The target is an RNA polymerase sigma-70 factor from unclassified Fulvivirgaceae.

Target sequence: MDNATDERLIIKLKRGKVTAFDSLFRKYSRKLYSFVFSYTGSHEDAEDITQEVFFRVWQNRHNINPELSFNAYIIVIARNLIFNLFRKRLQNNKYATYKRSAANTLNHTEDYIIFSELQQHSNMSVEKLPARCKQIFMLSRENGLSIKEIATQLNISPSTVENQINKALKLIRKDLGAKKMLAVMMIIASL

Starting minibinder sequence: SAELRRRLVRAAGEMARRLGTAESYAVIVDAYEGFEATDDPEERERLKEEAREELTEIVLEYNSDPGEQAELFAIVQEVLDLVEQIFSQ

The predicted pose of the binder on its target:
């Protein structure tokens, strides 16, 4: 982790230095894109959410804490946007009665029990993935590698990486069923 | 509207990708905030023209191909139109 370099860039960003913003944008935009794609399986969603995150980074630049991880900061924004995207897409089905608010309030006890059960089911579904598919999915989630970095590390094309991530998402959804789709996506987004 | 903001953010991101710099992105966000901070049509026109000049300079600085420049200038116009539309209600 290059937290010391990021801290210096964030300090300059807070002062309105465009070159620092440019450096952070170049360093993180493709990784953030890949992170969002790993949750949504959609290039359109990945583009939209990545760009919205950086829009908010510049808007809120004066309030960013330079002592905290910039990567963690943008991931928090992205996860909230992914969550809202999934919630919006599910409002027209039976998951619309689920009590989780997009305005960000959690019911501690009920929501924790639901998440724990769905986390376990999600982990079991990931364990069922074909080996290559699982490897690529986990590299994106655990190691934060971009699509291009995964492709380079595994000596395969970026389009193969994208296809394997989409295959993983389809298999997880099929294994868990439509009833759990909202909660699975929420758990995936929270990691 | 939320749709207009989404289109603005997408257009800004496309420009940043084509230019290889987030300088244009920062100019666009600042123009958006400037429009948000005032209802005065004369001040909004001044902010728009200032943003156009800055974006034009960035396009010329970061891209030397006339065909690409023409496409980027069209995106500059689209961005400024979107900012106006967002705040014209």
């Amino acid at each position: 982790m290059d937290n010391a370099t990021d801290e210096r860039l964030i300090i300059k960003l807070k002062r309105g230095k465009v070159t620092a913003f440019d450096s952070l944008f170049r360093k993180y935009s493709r990784k953030l894109y890949s992170f969002v794609f790993s949750y949504t399986g959609s290039h359109e969603d990945a583009e939209d959410i990545t760009q919205e995150v950086f829009f908010r980074v510049w808007q809120n630049r004066h309030n960013i804490n330079p002592e905290l991880s910039f990567n963690a900061y943008i991931i928090v924004i992205a996860r909230n946007l992914i969550f809202n995207l999934f919630r919006k897409r599910l409002q027209n089905n039976k998951y619309a009665t689920y009590k989780r608010s997009a305005a960000n309030t959690l019911n501690h006890t009920e929501d924790y029990i639901i998440f724990s059960e769905l986390q376990q089911h999600s982990n079991m579904s990931v364990e069922k993935l074909p080996a290559r598919c699982k490897q690529i999915f986990m590299l994106s989630r655990e190691n934060g590698l971009s699509i291009k970095e995964i492709a380079t590390q595994l000596n395969i094309s970026p389009s193969t990486v994208e296809n394997q991530i989409n295959k993983a998402l389809k298999l997880i959804r099929k294994d868990l069923g439509a009833k759990k789709m909202l909660a699975v996506m929420m758990i995936i987004a929270s990691l | 509207s939320a749709e207009l903001r989404r289109r603005l953010v997408r257009a800004a991101g496309e420009m940043a990708r084509r230019l290889g710099t987030a300088e244009s992105y920062a100019v666009i966000v600042d123009a958006y905030e400037g429009f948000e901070a005032t209802d005065d049509p004369e001040e909004r026109e001044r902010l728009k023209e200032e943003a156009r000049e800055e974006l034009t300079e960035i396009v010329l600085e970061y891209n030397s191909d006339p065909g690409e420049q023409a496409e980027l200038f069209a995106i500059v116009q689209e961005v400024l139109d979107l900012v106006e539309q967002i705040f014209s209600q």

Every structure here is a computed model, and every binding outcome is a prediction rather than a measurement.

Round 1 makes T21->R in a binder loop, where threonine just grazes target D22 and R26. The variant is predicted to bind far less tightly than the starting design, which remains the incumbent. It has no reliable pose. The new positive charge may sit poorly beside target R26.

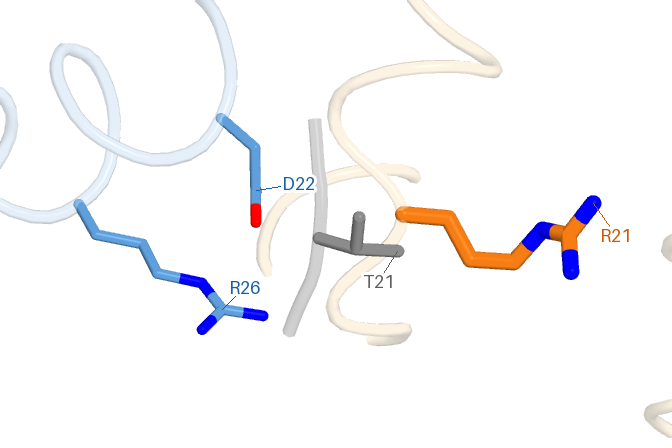
T21->R, overlaid on the earlier pose near target D22 and R26, with the old side chain gray, the new one orange and target residues blue. These views use one predicted model apiece and draw its polar contacts as dashes; the text goes by what most predictions agree on, which may be fewer bonds.

Round 2 pairs A22->G with E23->L in helix 2. The alanine rests against target F21, D22 and F25, the glutamate against target V18. Modeling suggests a large gain in affinity, and the variant becomes the incumbent. The glycine keeps a backbone hydrogen bond to target D22, and the leucine covers target V18 and D22. Removing an acid near that aspartate may help, though neither mutation is tested alone.

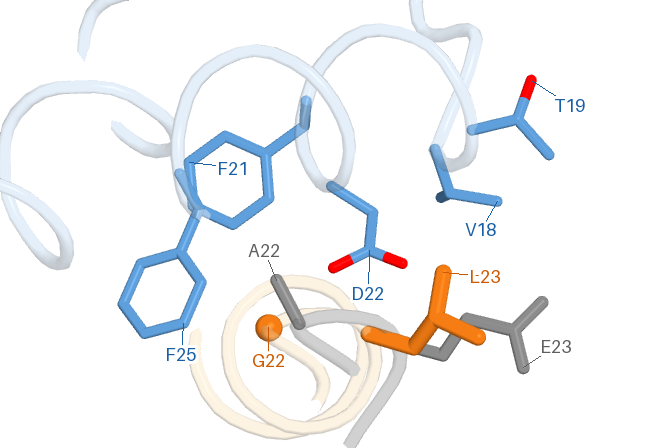
A22->G and E23->L, with target V18, F21, D22 and F25.

Round 3 makes A26->P in helix 2, where alanine touches target V18 and W58. On its own, this mutation is predicted to favor binding, and it is kept. Proline also reaches target F21, although binder D30 loses its salt bridge to target R61. Proline often strains a helix, but here its ring's fit against the aromatics probably outweighs the cost.

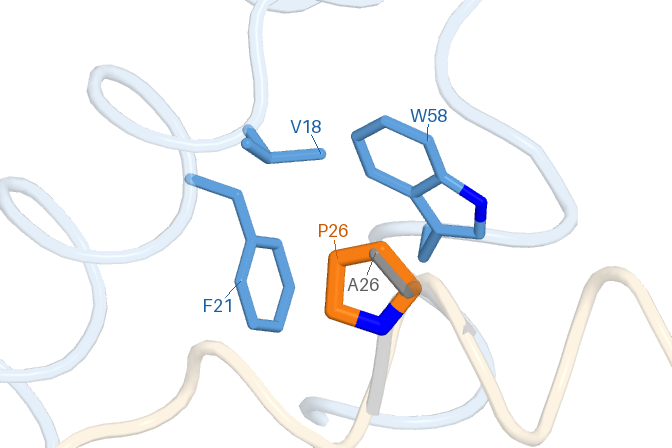
A26->P, with target V18, F21 and W58.

Round 4 combines P26->A and E33->S. The proline contacts target V18, F21 and W58, while the glutamate skims target Q59. In the model, this binder falls far short of the incumbent. The alanine hydrogen-bonds to target W58 through its backbone but misses F21, and binder Y25 leaves target F54. Given round 3, losing proline is probably part of the cause.

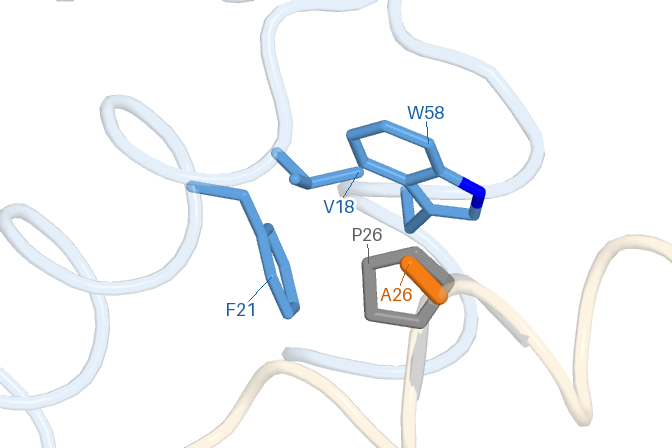
P26->A, with target V18, F21 and W58.

Round 5 couples P26->A with V29->A, whose valine lies against target F55, W58 and Q59. Predicted affinity moves sharply downward. Binder position 26 loses target V18 and F21, and position 29 loses target Q59. Two methyl groups probably leave this surface underfilled.

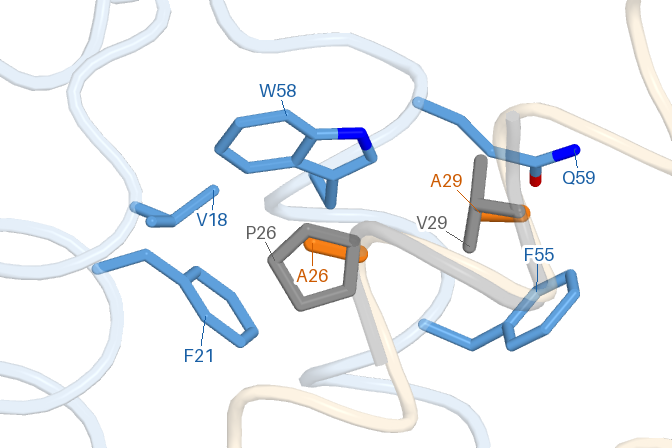
P26->A and V29->A, with target V18, F21, F55, W58 and Q59.

Round 6 makes R5->Y and L23->N. The arginine, in helix 1, forms a salt bridge with target E52, leans on F55 and hydrogen-bonds to Q59. The leucine covers target V18 and D22. The variant is expected to bind much less tightly than the incumbent. Its placement is uncertain, but giving up both a charge pair and a nonpolar contact could explain the loss.

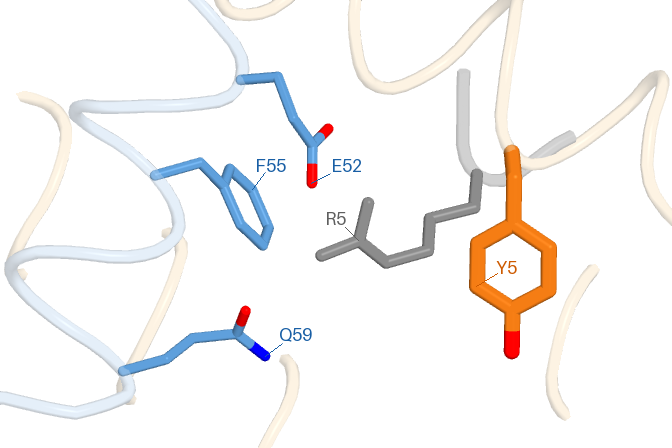
R5->Y, overlaid on the earlier pose near target E52, F55 and Q59.

Round 7 joins L23->N to V9->F in helix 1, where valine meets target Q51, E52 and F55. Modeling suggests a large loss of affinity. The asparagine keeps the leucine's neighbors, but the phenylalanine misses target Q51, and binder R5 loses target F55 and Q59. The ring may crowd the arginine, and the asparagine may also contribute.

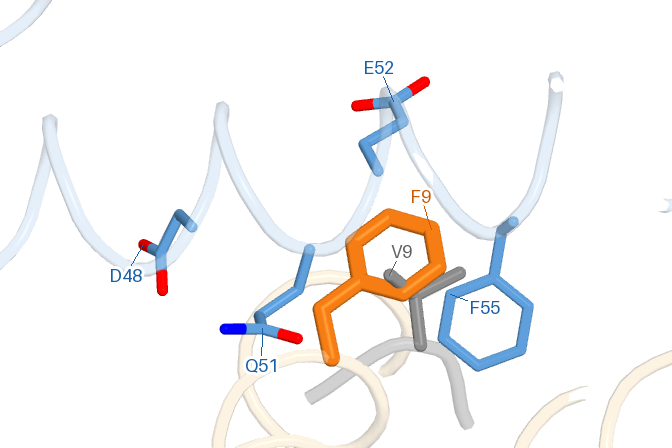
V9->F, with target D48, Q51, E52 and F55.

Round 8 makes A16->F in helix 1, where alanine sits against target F25. By itself, this mutation is predicted to disfavor binding strongly. The new ring still touches target F25, so the contacts do not explain the drop. There may be room only for a small side chain.

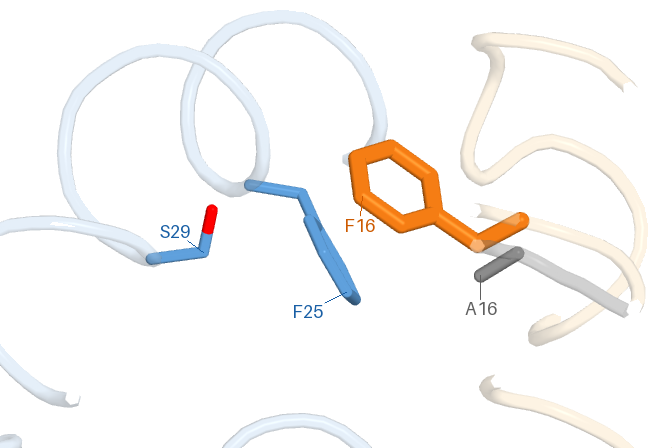
A16->F, with target F25 and S29.

Round 9 introduces A16->W and L23->W, replacing the alanine on target F25 and the leucine on target V18 and D22. The modeled binder underperforms the incumbent by a wide margin and finds no dependable pose. Excess bulk at binder position 16 would agree with round 8, though either tryptophan could be responsible.

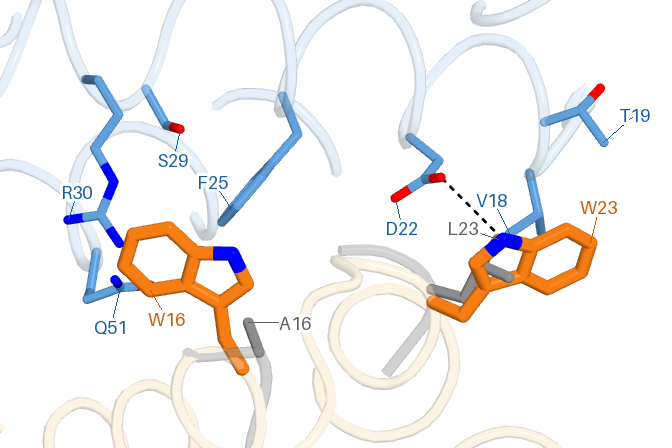
A16->W and L23->W, with target residues including V18, D22, F25 and S29.

Round 10 makes L80->P in helix 4, at a leucine with no lasting target contact. Computed affinity drops steeply, and no convincing complex emerges. Proline probably disrupts this helix and the fold behind the interface.

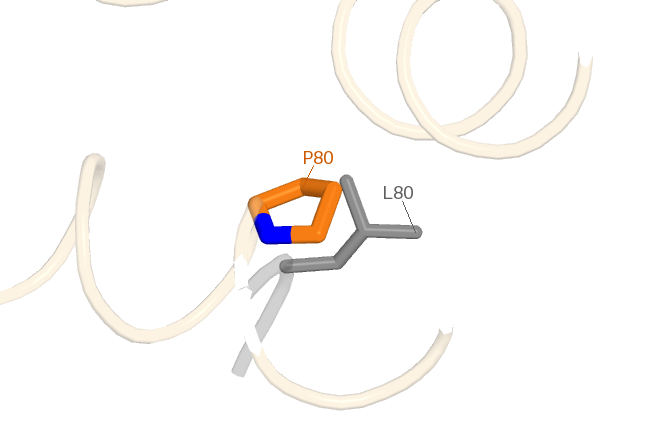
L80->P, overlaid on the earlier pose, with no target residue close enough to draw.

Round 11 pairs I28->G with Y32->L in helix 2. The isoleucine only brushes target F55, and the tyrosine only brushes target Q59. The binder is predicted to outbind the incumbent and takes its place. The leucine now settles on target F55, and binder Y25 gains contact with target Q51. Better nonpolar cover of target F55 is a plausible reason, but the two mutations cannot be separated.

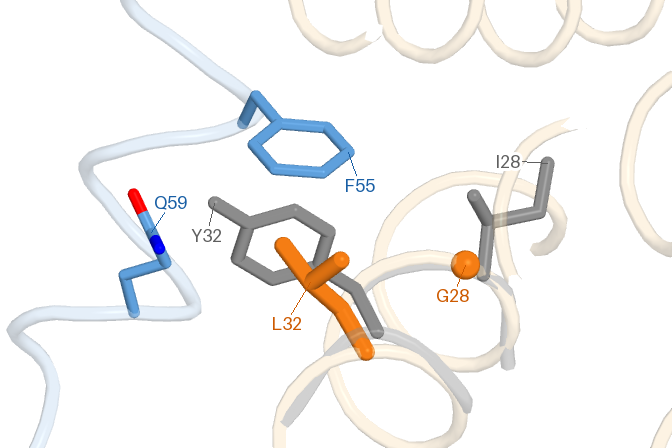
I28->G and Y32->L, with target F55 and Q59.

Round 12 makes R5->E, replacing the arginine that engages target E52, F55 and Q59 and lies near target R56. Modeling suggests that the binder loses affinity. The glutamate scarcely reaches target F55 and Q59, and the salt bridge is gone. Pairing with target E52 seems to matter more than relieving repulsion from target R56.

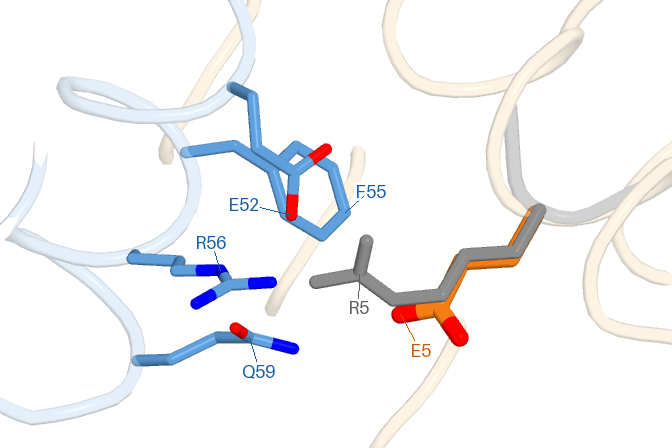
R5->E, with target E52, F55, R56 and Q59.

Round 13 combines R17->A and V29->Y. The arginine, in helix 1, grazes target E47, while the valine contacts target F55, W58 and Q59. Together, the mutations are predicted to disfavor binding. The alanine makes no steady contact, the tyrosine keeps the valine's partners, and binder L8 loses target F55. The larger ring may disturb nearby packing, though the missing arginine could also matter.

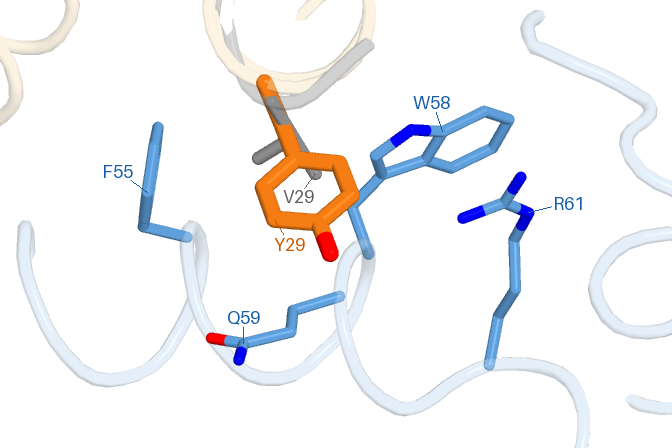
V29->Y, with target F55, W58, Q59 and R61.

Round 14 makes G22->A and L23->Q. The glycine backbone hydrogen-bonds to target D22, and the leucine lies over target V18 and D22. This binder is expected to trail the incumbent badly and cannot be placed reliably. As in round 2, glycine followed by leucine seems to suit this patch, with their separate roles unresolved.

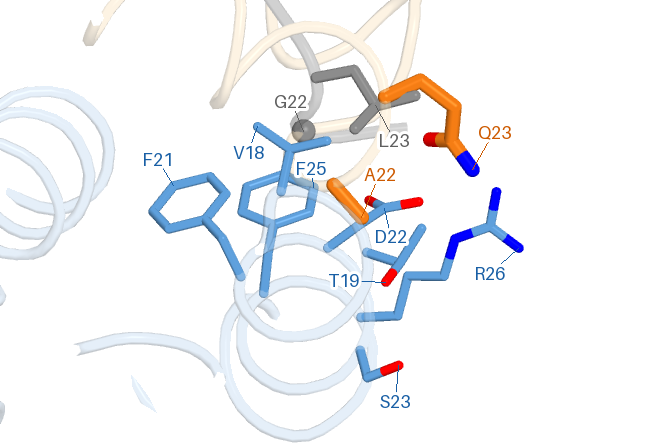
G22->A and L23->Q, overlaid on the earlier pose near target V18, F21, D22 and F25.

Round 15 makes R6->E and R10->L in helix 1. Binder R6 has no stable target partner, while binder R10 forms a salt bridge with target D48. Predicted affinity falls sharply, and the pose is unresolved. Removing two positive charges and adding a negative one probably works against the acidic surface around target D48 and E52.

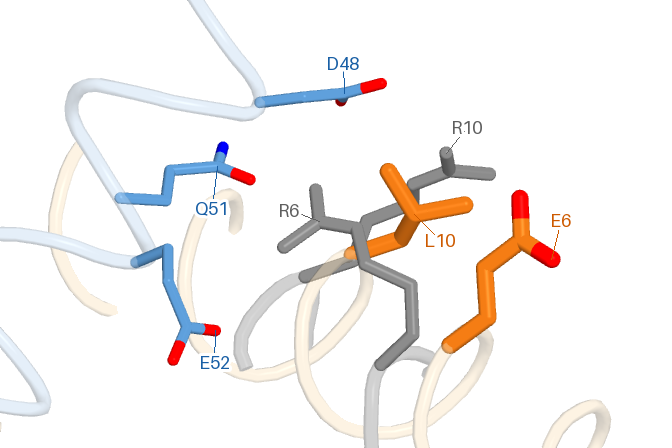
R6->E and R10->L, overlaid on the earlier pose near target D48, Q51 and E52.

Round 16 pairs V9->A with R17->K. The valine touches target Q51, E52 and F55, and the arginine just reaches target E47. By prediction, the variant binds less tightly than the incumbent. The lysine gains a salt bridge to target E47, but the alanine loses target Q51, and binder R5 loses target E52 and F55. The valine may help hold binder R5 in place.

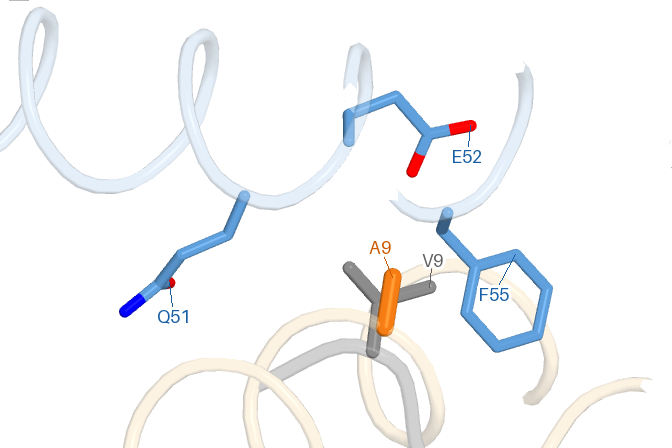
V9->A, with target Q51, E52 and F55.

Round 17 makes A31->L in helix 2 and S88->E in helix 4, where neither residue has a steady target contact. Modeling suggests a loss of affinity. The new residues also stay off the target, and binder V9 loses target E52. The contacts offer little explanation, and the effect may be indirect.

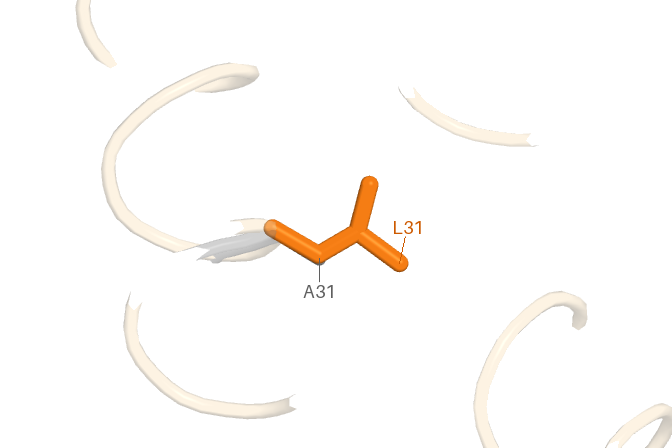
A31->L, with no target residue close enough to draw.

Round 18 combines R5->S and Y25->Q. The arginine engages target E52, F55 and Q59, while the tyrosine, in helix 2, nestles among target F21, F25, Q51, F54 and F55. The pair is predicted to disfavor binding strongly, and no trustworthy pose results. Glutamine probably cannot replace a ring among so many aromatics, although round 12 suggests that losing the arginine also costs.

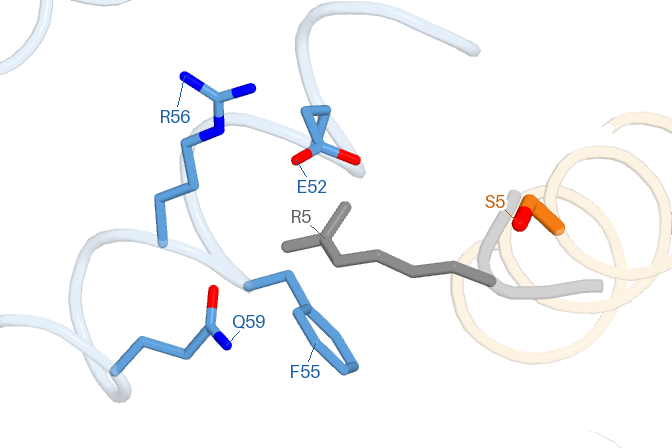
R5->S, overlaid on the earlier pose near target E52, F55, R56 and Q59.

The best design is the incumbent from round 11. It carries A22->G, E23->L, A26->P, I28->G and Y32->L, and is predicted to bind far better than the start.

Final sequence: SAELRRRLVRAAGEMARRLGTGLSYPVGVDALEGFEATDDPEERERLKEEAREELTEIVLEYNSDPGEQAELFAIVQEVLDLVEQIFSQ

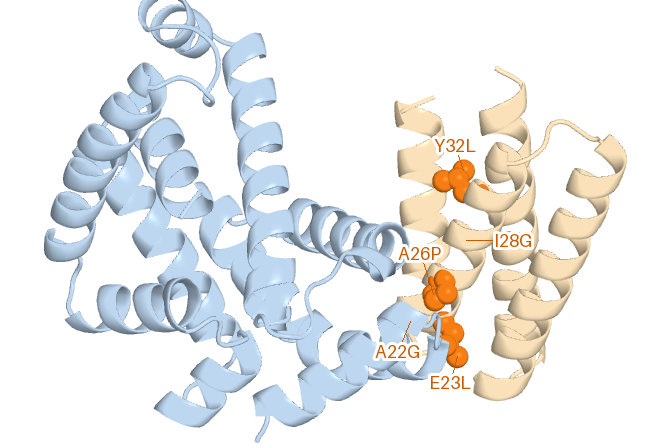
The final complex, with the target pale blue, the binder pale orange and side chains that differ from the start as orange spheres.

For this target, the predictions favor closely fitted side chains over the aromatic patch of F21, F25, F54, F55 and W58. Binder Y25 supplies a central ring, P26 and V29 make compact contacts with target W58, and binder L8, V9 and L32 gather around target F55. Binder G22 and L23 are favored as a pair beside target V18 and D22.

Around that patch, the predictions favor complementary charges: binder R5 and R10 against target E52 and D48, and binder D30 against target R61, a salt bridge present again in the final model. They disfavor a bulky ring at binder position 16, arginine at 21, glutamate at 5 and proline at 80. Less directly, since the evidence comes from paired mutations, they argue against resizing the binder's valines at 9 and 29 or replacing its leucine at 23 with a polar residue.